The target is a DUF3224 domain-containing protein, or possibly one domain of it: MSENPRLPAACLLLALAVAGGVSPGARAAEPPSSPPPAREAPMTQHAQGLFDVKLSPLDLHDKAGGDARRGRMALDKTFHGDLDATGSGEMLTAAGDAQGSAGYVAIERVTGTLHGRSGSFALQHSGTLTRGTPELSITVVPDSGTGALAGISGRMTITISDGKHHYDFRYTLPQP

The starting binder is a nanobody of 112 residues: EVQLVESGGGLVQAGGSLRLSCVASGITSGSHYMAWYRQPPGNERDWVATIGPFYISYADSVKGRFTVSRDNAKNTLYLQMNSLEPEDTATYYCWDDDNKIWGQGTLVTVSS

This is the structural model for those sequences.
């Protein structure tokens, strides 16, 4: 039944060590008064589940050029589980000359709930296949969060197992 | 010459199954995104399924009943169609999006 493209295990961007703390320099010679509050550390959270995706070919804007090595597709997703949302966007593809070499980029907006918080955010994709070896990066577009998801940042990985698409979304939200 | 050749169509009773094949003949390089379409009698060609390096996707009308797969060593795309309904009656086409090539089509007729 299933085709299982060989996506690597997600490259988790452990982008930042969060340092929490009270300002050490606030102690110079002043009477006991509190230093300014420490900057709150964002906590990394994980959201998991399945998603469905539709990829429907679209015409390229420059179709008179007839470039058979590029493509455009509508990208529509439904996320289930911790992210209960829909995604809508587009994908652009290019094939390389070597067998099994290709790339794609995509932008999609995801709208719904994430661990019960309502809002939206955008994802940007960069995927490559290098003679059969896939690499995929899916990250939150900076400052694209809305509603209860304002300030969201994160990275999503996907896997295909038995024809099912699984996501693992590692994200942060600003503390209130 | 690069061509896509579908096979496996035919007459089937409602509730039955068929497996369609699409074999690339000639040299086909970079066939990473391939799709199935269908054209019901008297209607436009509708998208059915897409398979690519990172994703497999289906139209709502066939999800759960149809499965697209591929064998890259044989340059063959498959469509397993289960629980067929009369509304699935159509000519089924293979599409290679990378090379912009259509197959010739294979007719599927589902009788009630």
């Amino acid at each position: 039944m299933s085709e299982n493209p060989r996506l690597p295990a997600a490259c988790l961007l452990l982008a930042l060590a969060v340092a929490g703390g009270v300002s050490p320099g606030a102690r110079a010679a002043e009477p006991p008064s509190s230093p300014p509050p420490a900057r709150e550390a964002p906590m990394t959270q994980h959201a998991q589940g399945l998603f469905d995706v539709k990829l429907s070919p679209l015409d390229l804007h420059d179709k008179a050029g007839g470039d058979a090595r590029r493509g455009r597709m509508a990208l529509d997703k439904t996320f289930h589980g911790d992210l209960d949302a829909t995604g809508s966007g587009e994908m652009l593809t290019a094939a390389g000359d070597a067998q099994g070499s290709a790339g794609y980029v995509a932008i999609e907006r995801v709208t719904g709930t994430l661990h019960g918080r309502s809002g939206s955010f955008a994802l940007q994709h960069s995927g490559t296949l290098t003679r059969g070896t896939p690499e995929l990066s899916i990250t939150v577009v900076p400052d694209s969060g809305t509603g209860a998801l304002a300030g969201i940042s994160g990275r999503m990985t996907i896997t295909i197992s038995d024809g099912k698409h699984h996501y693992d979304f590692r994200y942060t939200l600003p503390q209130p | 010459e690069v061509q896509l050749v579908e096979s496996g169509g035919g007459l089937v009773q409602a509730g039955g199954s068929l497996r369609l094949s699409c074999v690339a003949s000639g040299i086909t390089s970079g066939s990473h995104y391939m799709a199935w379409y269908r054209q019901p009698p008297g209607n436009e060609r509708d998208w059915v399924a897409t398979i690519g390096p990172f994703y497999i996707s289906y139209a709502d009308s066939v999800k759960g009943r149809f499965t697209v797969s591929r064998d890259n060593a044989k340059n063959t795309l498959y469509l397993q169609m289960n629980s067929l309904e009369p509304e699935d009656t159509a000519t089924y086409y293979c599409w290679d999006d990378d090379n912009k090539i259509w197959g010739q089509g294979t007719l599927v007729t589902v009788s009630s």

The site is a face of target strands edged by loops. The nanobody's CDR2 sets Phe54 and Tyr55 among target residues including Val53, Leu55, Tyr104 and Leu136. In CDR1, Tyr33 rests on the target's Met73, Met91 and Thr93, while CDR3 reaches the stretch from Ala68 to Arg70. Numbering runs sequentially along each chain, with no antibody scheme. Nothing here was tested at the bench: all structures and binding effects are a model's predictions.

The first candidate puts F54R, Y55M and K100Q into the starting design, and predicted binding shifts sharply for the worse. No reliable pose emerges. Binder Phe54 had packed against the target's Tyr104 and Leu136, Tyr55 had hydrogen-bonded to Tyr104 and His125, and Lys100 to the backbone of Arg70. Removing two rings and bringing charge to a greasy patch is a plausible cause, though the mutations cannot be separated.

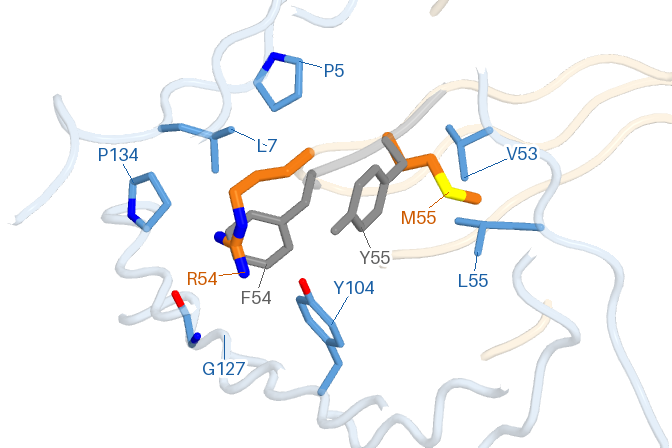
F54R and Y55M overlaid on the earlier pose near target Val53, Leu55 and Tyr104, with old side chains gray, new ones orange and target residues blue. Only one of the repeated predictions is pictured each time, with dashes for its possible hydrogen bonds; only those that persist from model to model count as bonds in the text.

Were the binder to take on G30F, the predicted result would be better binding. Gly30 only grazed the target's Arg69, and Phe30 only grazes its Gln99, so the ring's own contacts explain little. Elsewhere, binder Trp95 now meets target Pro57. This candidate becomes the current lead.

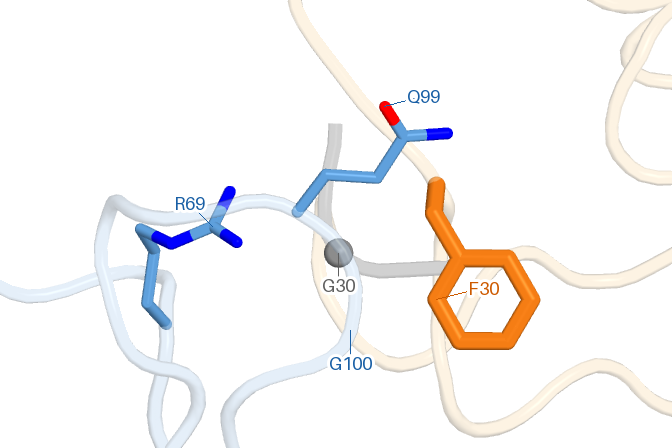
G30F beside target Arg69, Gln99 and Gly100.

With T28S, Y55F and D98Y, modelled affinity falls steeply, and the binder has no dependable pose. Its Thr28 and Asp98 had contributed little contact, whereas Tyr55 used its hydroxyl to bond with target Tyr104 and His125. Phenylalanine lacks that group, making it the natural suspect among the three.

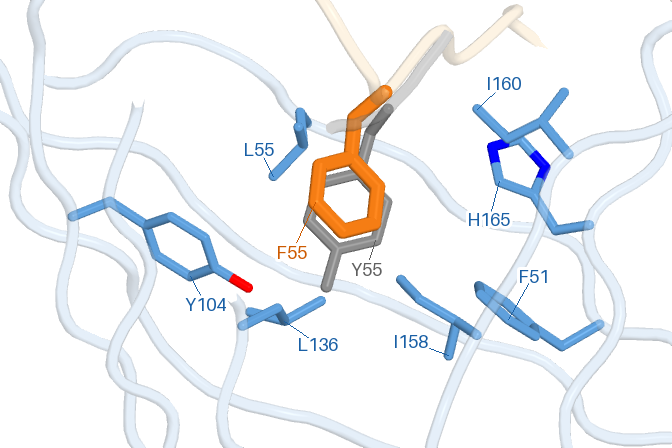
Y55F overlaid on the earlier pose, among target Phe51, Leu55, Tyr104 and Ile158.

The short version for Y33W, F54Y and S57K: much worse predicted binding. The model cannot place this candidate with confidence. All three side chains grow where the binder already fits closely, Tyr33 against the target's methionines, Phe54 against its Tyr104, and Ser57 against its Val53 and Lys54. Crowding may be the trouble.

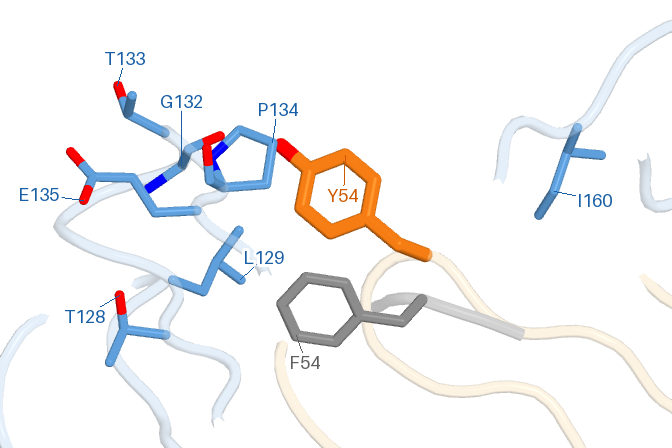
F54Y overlaid on the earlier pose, near target Thr128, Leu129 and Pro134.

Following Y55W, S57R and Y58F, computed affinity drops far below the current lead's, again without a settled pose. Binder Tyr58 was only in glancing contact. Tryptophan may be too broad for Tyr55's place, and arginine replaces a small serine, bonded to the backbone of target Leu55, with a positive charge near target Lys54.

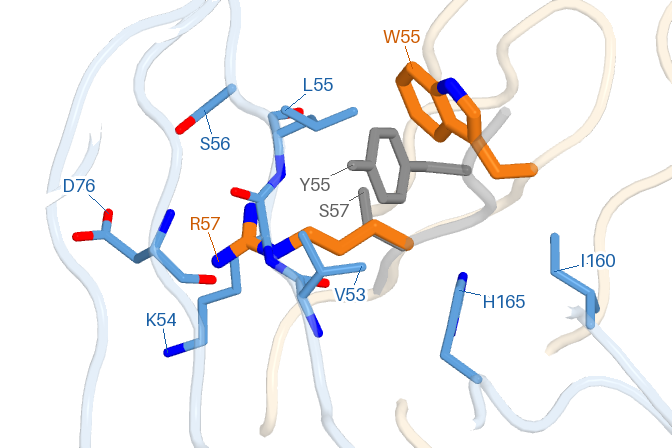
Y55W and S57R overlaid on the earlier pose, near target Val53, Lys54 and Leu55.

For T50S, Y55L and S57Y, predicted affinity is compromised. The binder adopts a different pose, with Ser50 and Tyr57 on the target's Ile160 and Leu55 on its Pro134. Previously, binder Thr50 and Ser57 both bonded to the backbone of target Leu55. The new packing apparently fails to replace those bonds and Tyr55's broad contacts.

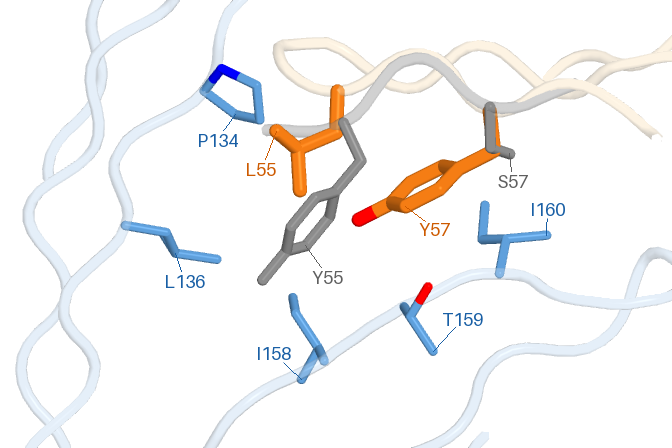
Y55L and S57Y near target Pro134, Thr159 and Ile160, with the old binder overlaid on the new pose.

Placed in the current lead, F30G, D98Y and N99S shift predicted binding favorably. Where Asp98 merely brushed the target, Tyr98 lies against its Ala68, Arg69, Arg70 and Ala95 and hydrogen-bonds to Thr93. The restored Gly30 bonds through its backbone to target Gln99, while Ser99 makes little contact. The pose shifts: binder His32 loses its contacts, but Thr28 and Ser31 gain some. All three mutations carry forward, so the credit is shared.

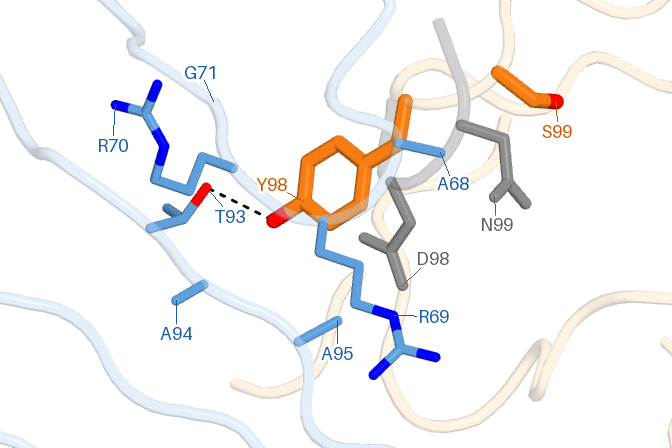
D98Y and N99S beside target Ala68, Arg69, Arg70, Thr93 and Ala95.

Were the binder to take F54Y alone, the expected result would be a large loss of binding. Phe54 nestles among the target's Ala102, Gly103, Tyr104, Gly127, Thr128, Leu129 and Leu136; tyrosine keeps only Tyr104 and Leu129. The pose moves, and binder Gly30 loses its bond to target Gln99. This snug spot seems to have no room for an added hydroxyl.

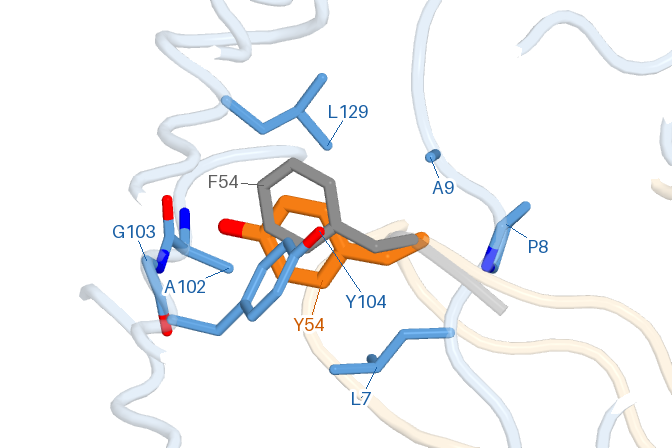
F54Y near target Ala102, Gly103, Tyr104 and Leu129.

Through Y98L, the binder's predicted affinity falls a long way. Leucine reaches only target Arg69, giving up the rest of the tyrosine's packing and its bond to Thr93. CDR1 loses contacts too. This isolated change suggests that Tyr98's long, polar-tipped ring helps steady the wider interface.

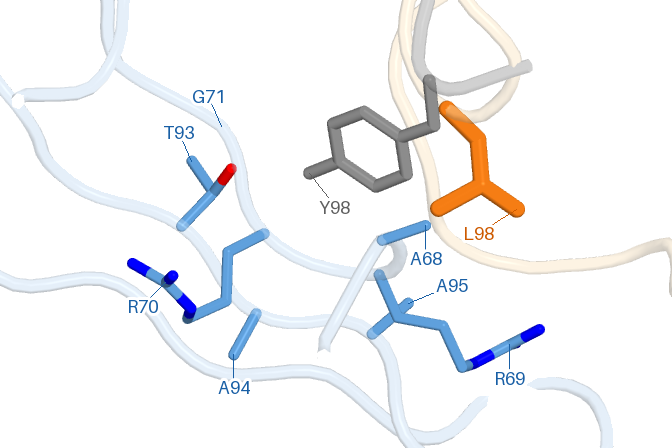
Y98L beside target Arg69, Arg70, Thr93 and Ala95.

The forecast for T28G, Y55L and I56T: far weaker binding. Binder Leu55 still touches target Val53 and Leu55, but loses tyrosine's bonds to Lys77 and Tyr104. Thr56 gives up isoleucine's packing on target Ile160, and Gly28 leaves target Ala98 and Gln99. The shifted pose gains contacts through binder Trp47 and Thr50, apparently too little to compensate.

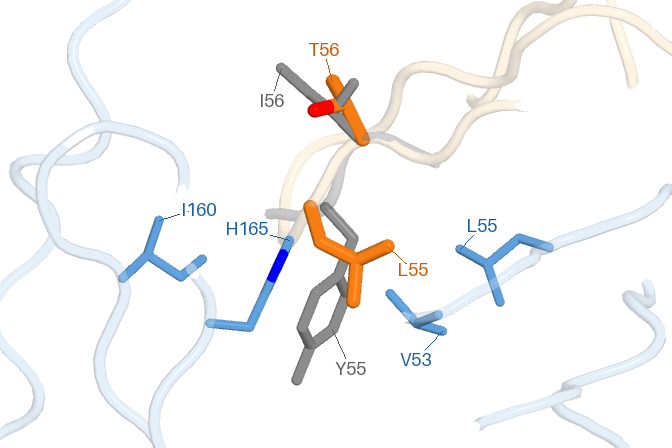
Y55L and I56T near target Val53, Leu55, Ile160 and His165, with the old binder overlaid on the new pose.

After Y33Q, modelled affinity decreases sharply, and no convincing pose remains. Tyr33 had covered the target's Leu55, Met73, Met91 and Thr93. A flexible, polar glutamine is probably a poor substitute on that largely hydrophobic surface.

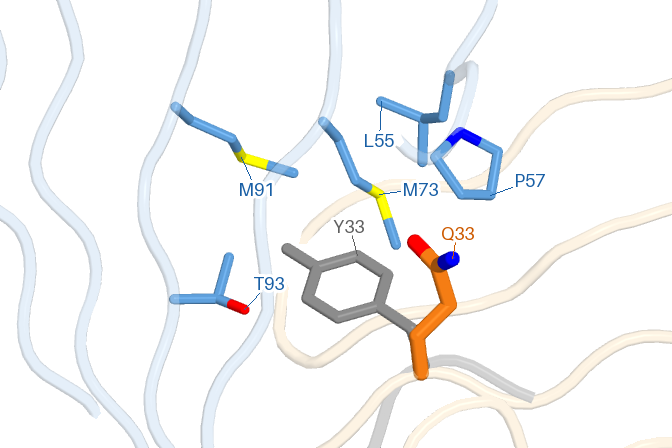
Y33Q overlaid on the earlier pose, by target Leu55, Met73, Met91 and Thr93.

With T28P, S31G and Y55G, predicted affinity is badly compromised. The model finds no trustworthy pose. Glycine removes both the Tyr55 ring and the Ser31 hydroxyl, which bonded to the target backbone at Ala98, Gly100 and Ser101. Proline may also constrain CDR1, and any of these could contribute.

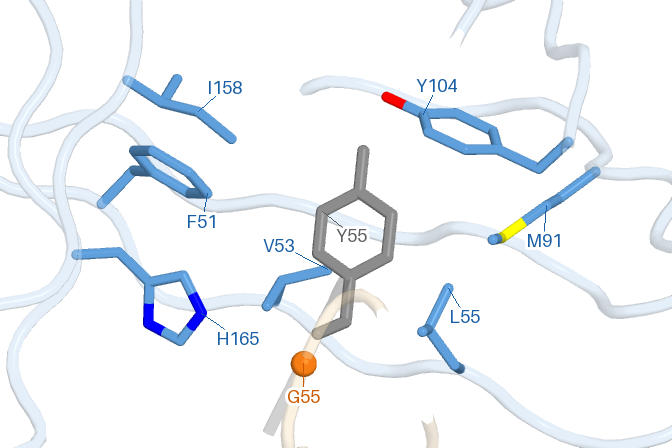
Y55G among target Phe51, Val53, Leu55, Met91 and Tyr104.

F54G, placed in the current lead, turns predicted binding strongly for the worse and leaves the pose uncertain. Nothing now fills the space between target Tyr104, Leu129 and Leu136. Together with the tyrosine result, this suggests a close fit to phenylalanine's size and nonpolar character.

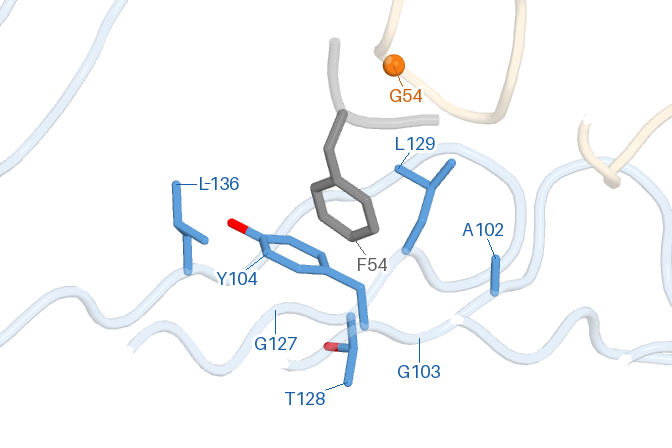
F54G by target Tyr104, Gly127, Leu129 and Leu136.

Were the binder to adopt Y33F, the model would expect a severe loss of binding, with no secure pose. The ring that covers target Met73 and Met91 survives, and only the hydroxyl goes. Tyr33 shows no hydrogen bond to the target, so its contacts do not explain why that group matters.

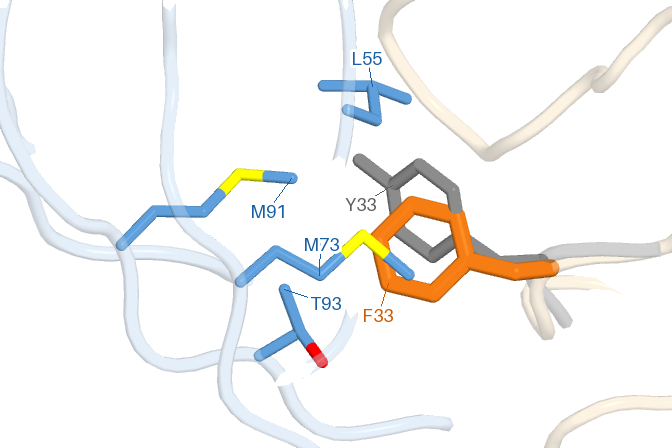
Y33F overlaid on the earlier pose, by target Leu55, Met73, Met91 and Thr93.

Through T28S, S29A and D97E, predicted affinity rises. Binder Ser28 bonds to the backbone of target Asp97 while staying against Gln99, and Ala29 remains marginal. Glu97, a carbon longer than aspartate, packs against target Pro57 and Met73, which it formerly just grazed. Binder Trp47 and Asp60 also regain target Lys54, the latter through a salt bridge. The three mutations enter the current lead together.

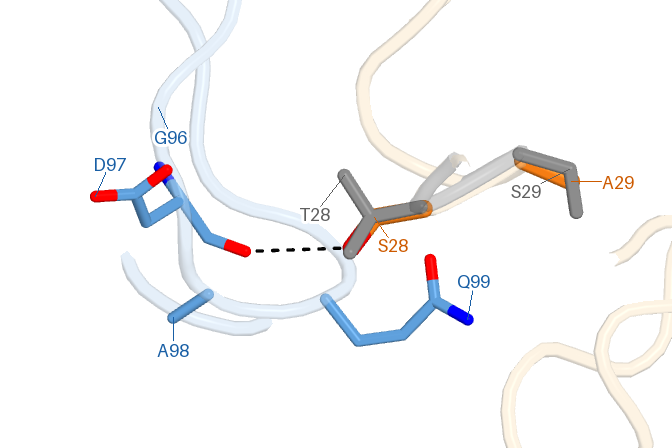
T28S and S29A beside target Gly96, Asp97, Ala98 and Gln99.

The short version for S28Y, F54S and Y58W: binding is predicted to be much poorer. In a different pose, neither Tyr28 nor Trp58 holds steady contact, and the bond to target Asp97 is gone. Ser54 retains only target Tyr104 and Thr128, consistent with that position needing its phenyl ring.

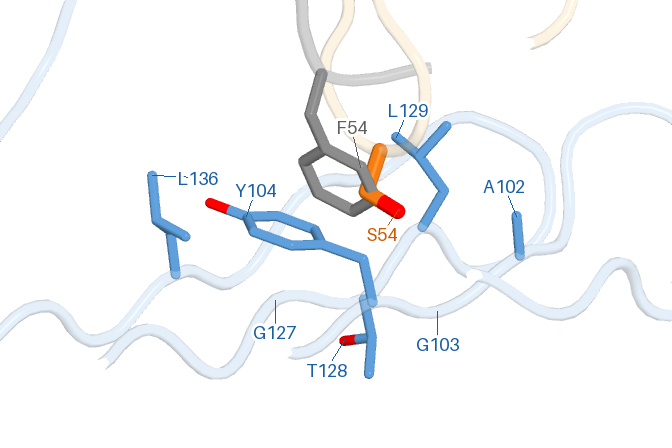
F54S near target Tyr104, Thr128, Leu129 and Leu136.

Following P53Y, computed affinity decreases greatly against the current lead. Tyrosine keeps proline's contact with target Ala102 and adds Leu129, but the pose shifts. Binder Phe54 loses target Gly103 and Leu129, and Tyr55 loses target Leu55. The bulky newcomer seems to gain its contact at its neighbors' expense.

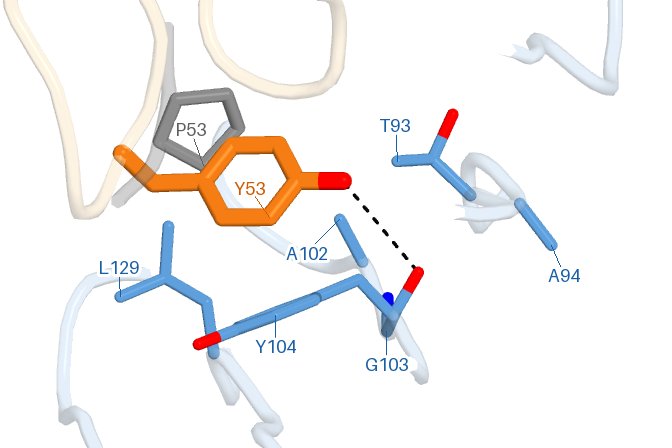
P53Y near target Ala102, Gly103, Tyr104 and Leu129.

For G30S, I56H and E97M, predicted affinity is reduced. His56 adds a bond to the backbone of target Gly163, Ser30 bonds to target Gly100 instead of Gln99, and Met97 keeps glutamate's packing partners. However, binder Ser28 loses target Asp97, Phe54 loses Leu136, and Tyr55 loses Leu55. Those losses may outweigh the local gains.

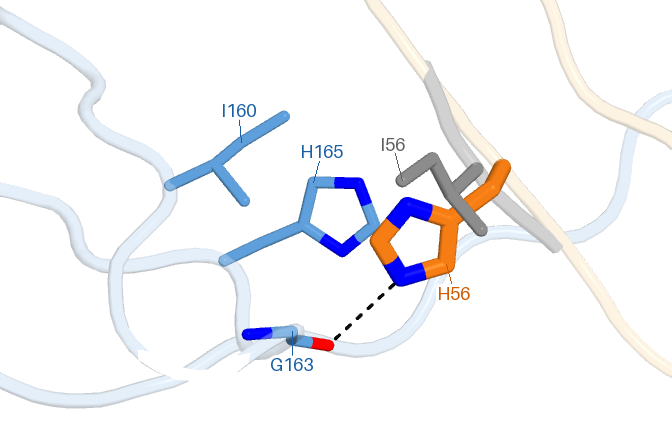
I56H beside target Ile160, Gly163 and His165.

The best design overall therefore carries T28S, S29A, D97E, D98Y and N99S, with Gly30 back as it began. Its modelled interface is confident, and it is predicted to bind far better than the start.

Its sequence is: EVQLVESGGGLVQAGGSLRLSCVASGISAGSHYMAWYRQPPGNERDWVATIGPFYISYADSVKGRFTVSRDNAKNTLYLQMNSLEPEDTATYYCWDEYSKIWGQGTLVTVSS

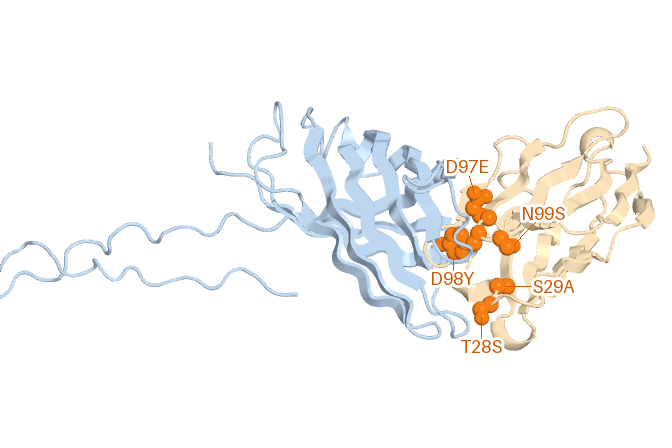
The final complex, with the target pale blue, the binder pale orange and side chains that differ from the start as orange spheres.

For this target, the predictions favor an interface carried by four aromatic binder residues. Position 54 wants phenylalanine in the hollow by target Tyr104 and Leu129. Position 33 wants tyrosine over the target's methionines, and position 98 wants tyrosine reaching from target Arg69 to Thr93. Tyr55, packed by target Val53 and Leu55 and bonded to Lys77, also looks important, although it was only ever changed alongside other residues.

Around that core, the model favors small CDR1 residues that bond to the target's Asp97 to Ser101 loop, as Ser28, Gly30 and Ser31 do. The best design also has Glu97 against target Pro57 and Met73, Ser57 bonded to the edge of a target strand, and Asp60 paired with target Lys54. The predictions argue against bulk at binder position 53, and more tentatively at 57. They also discourage replacing the core rings, even with near relatives: adding a hydroxyl at 54 or removing one at 33 is enough to cause a large predicted loss.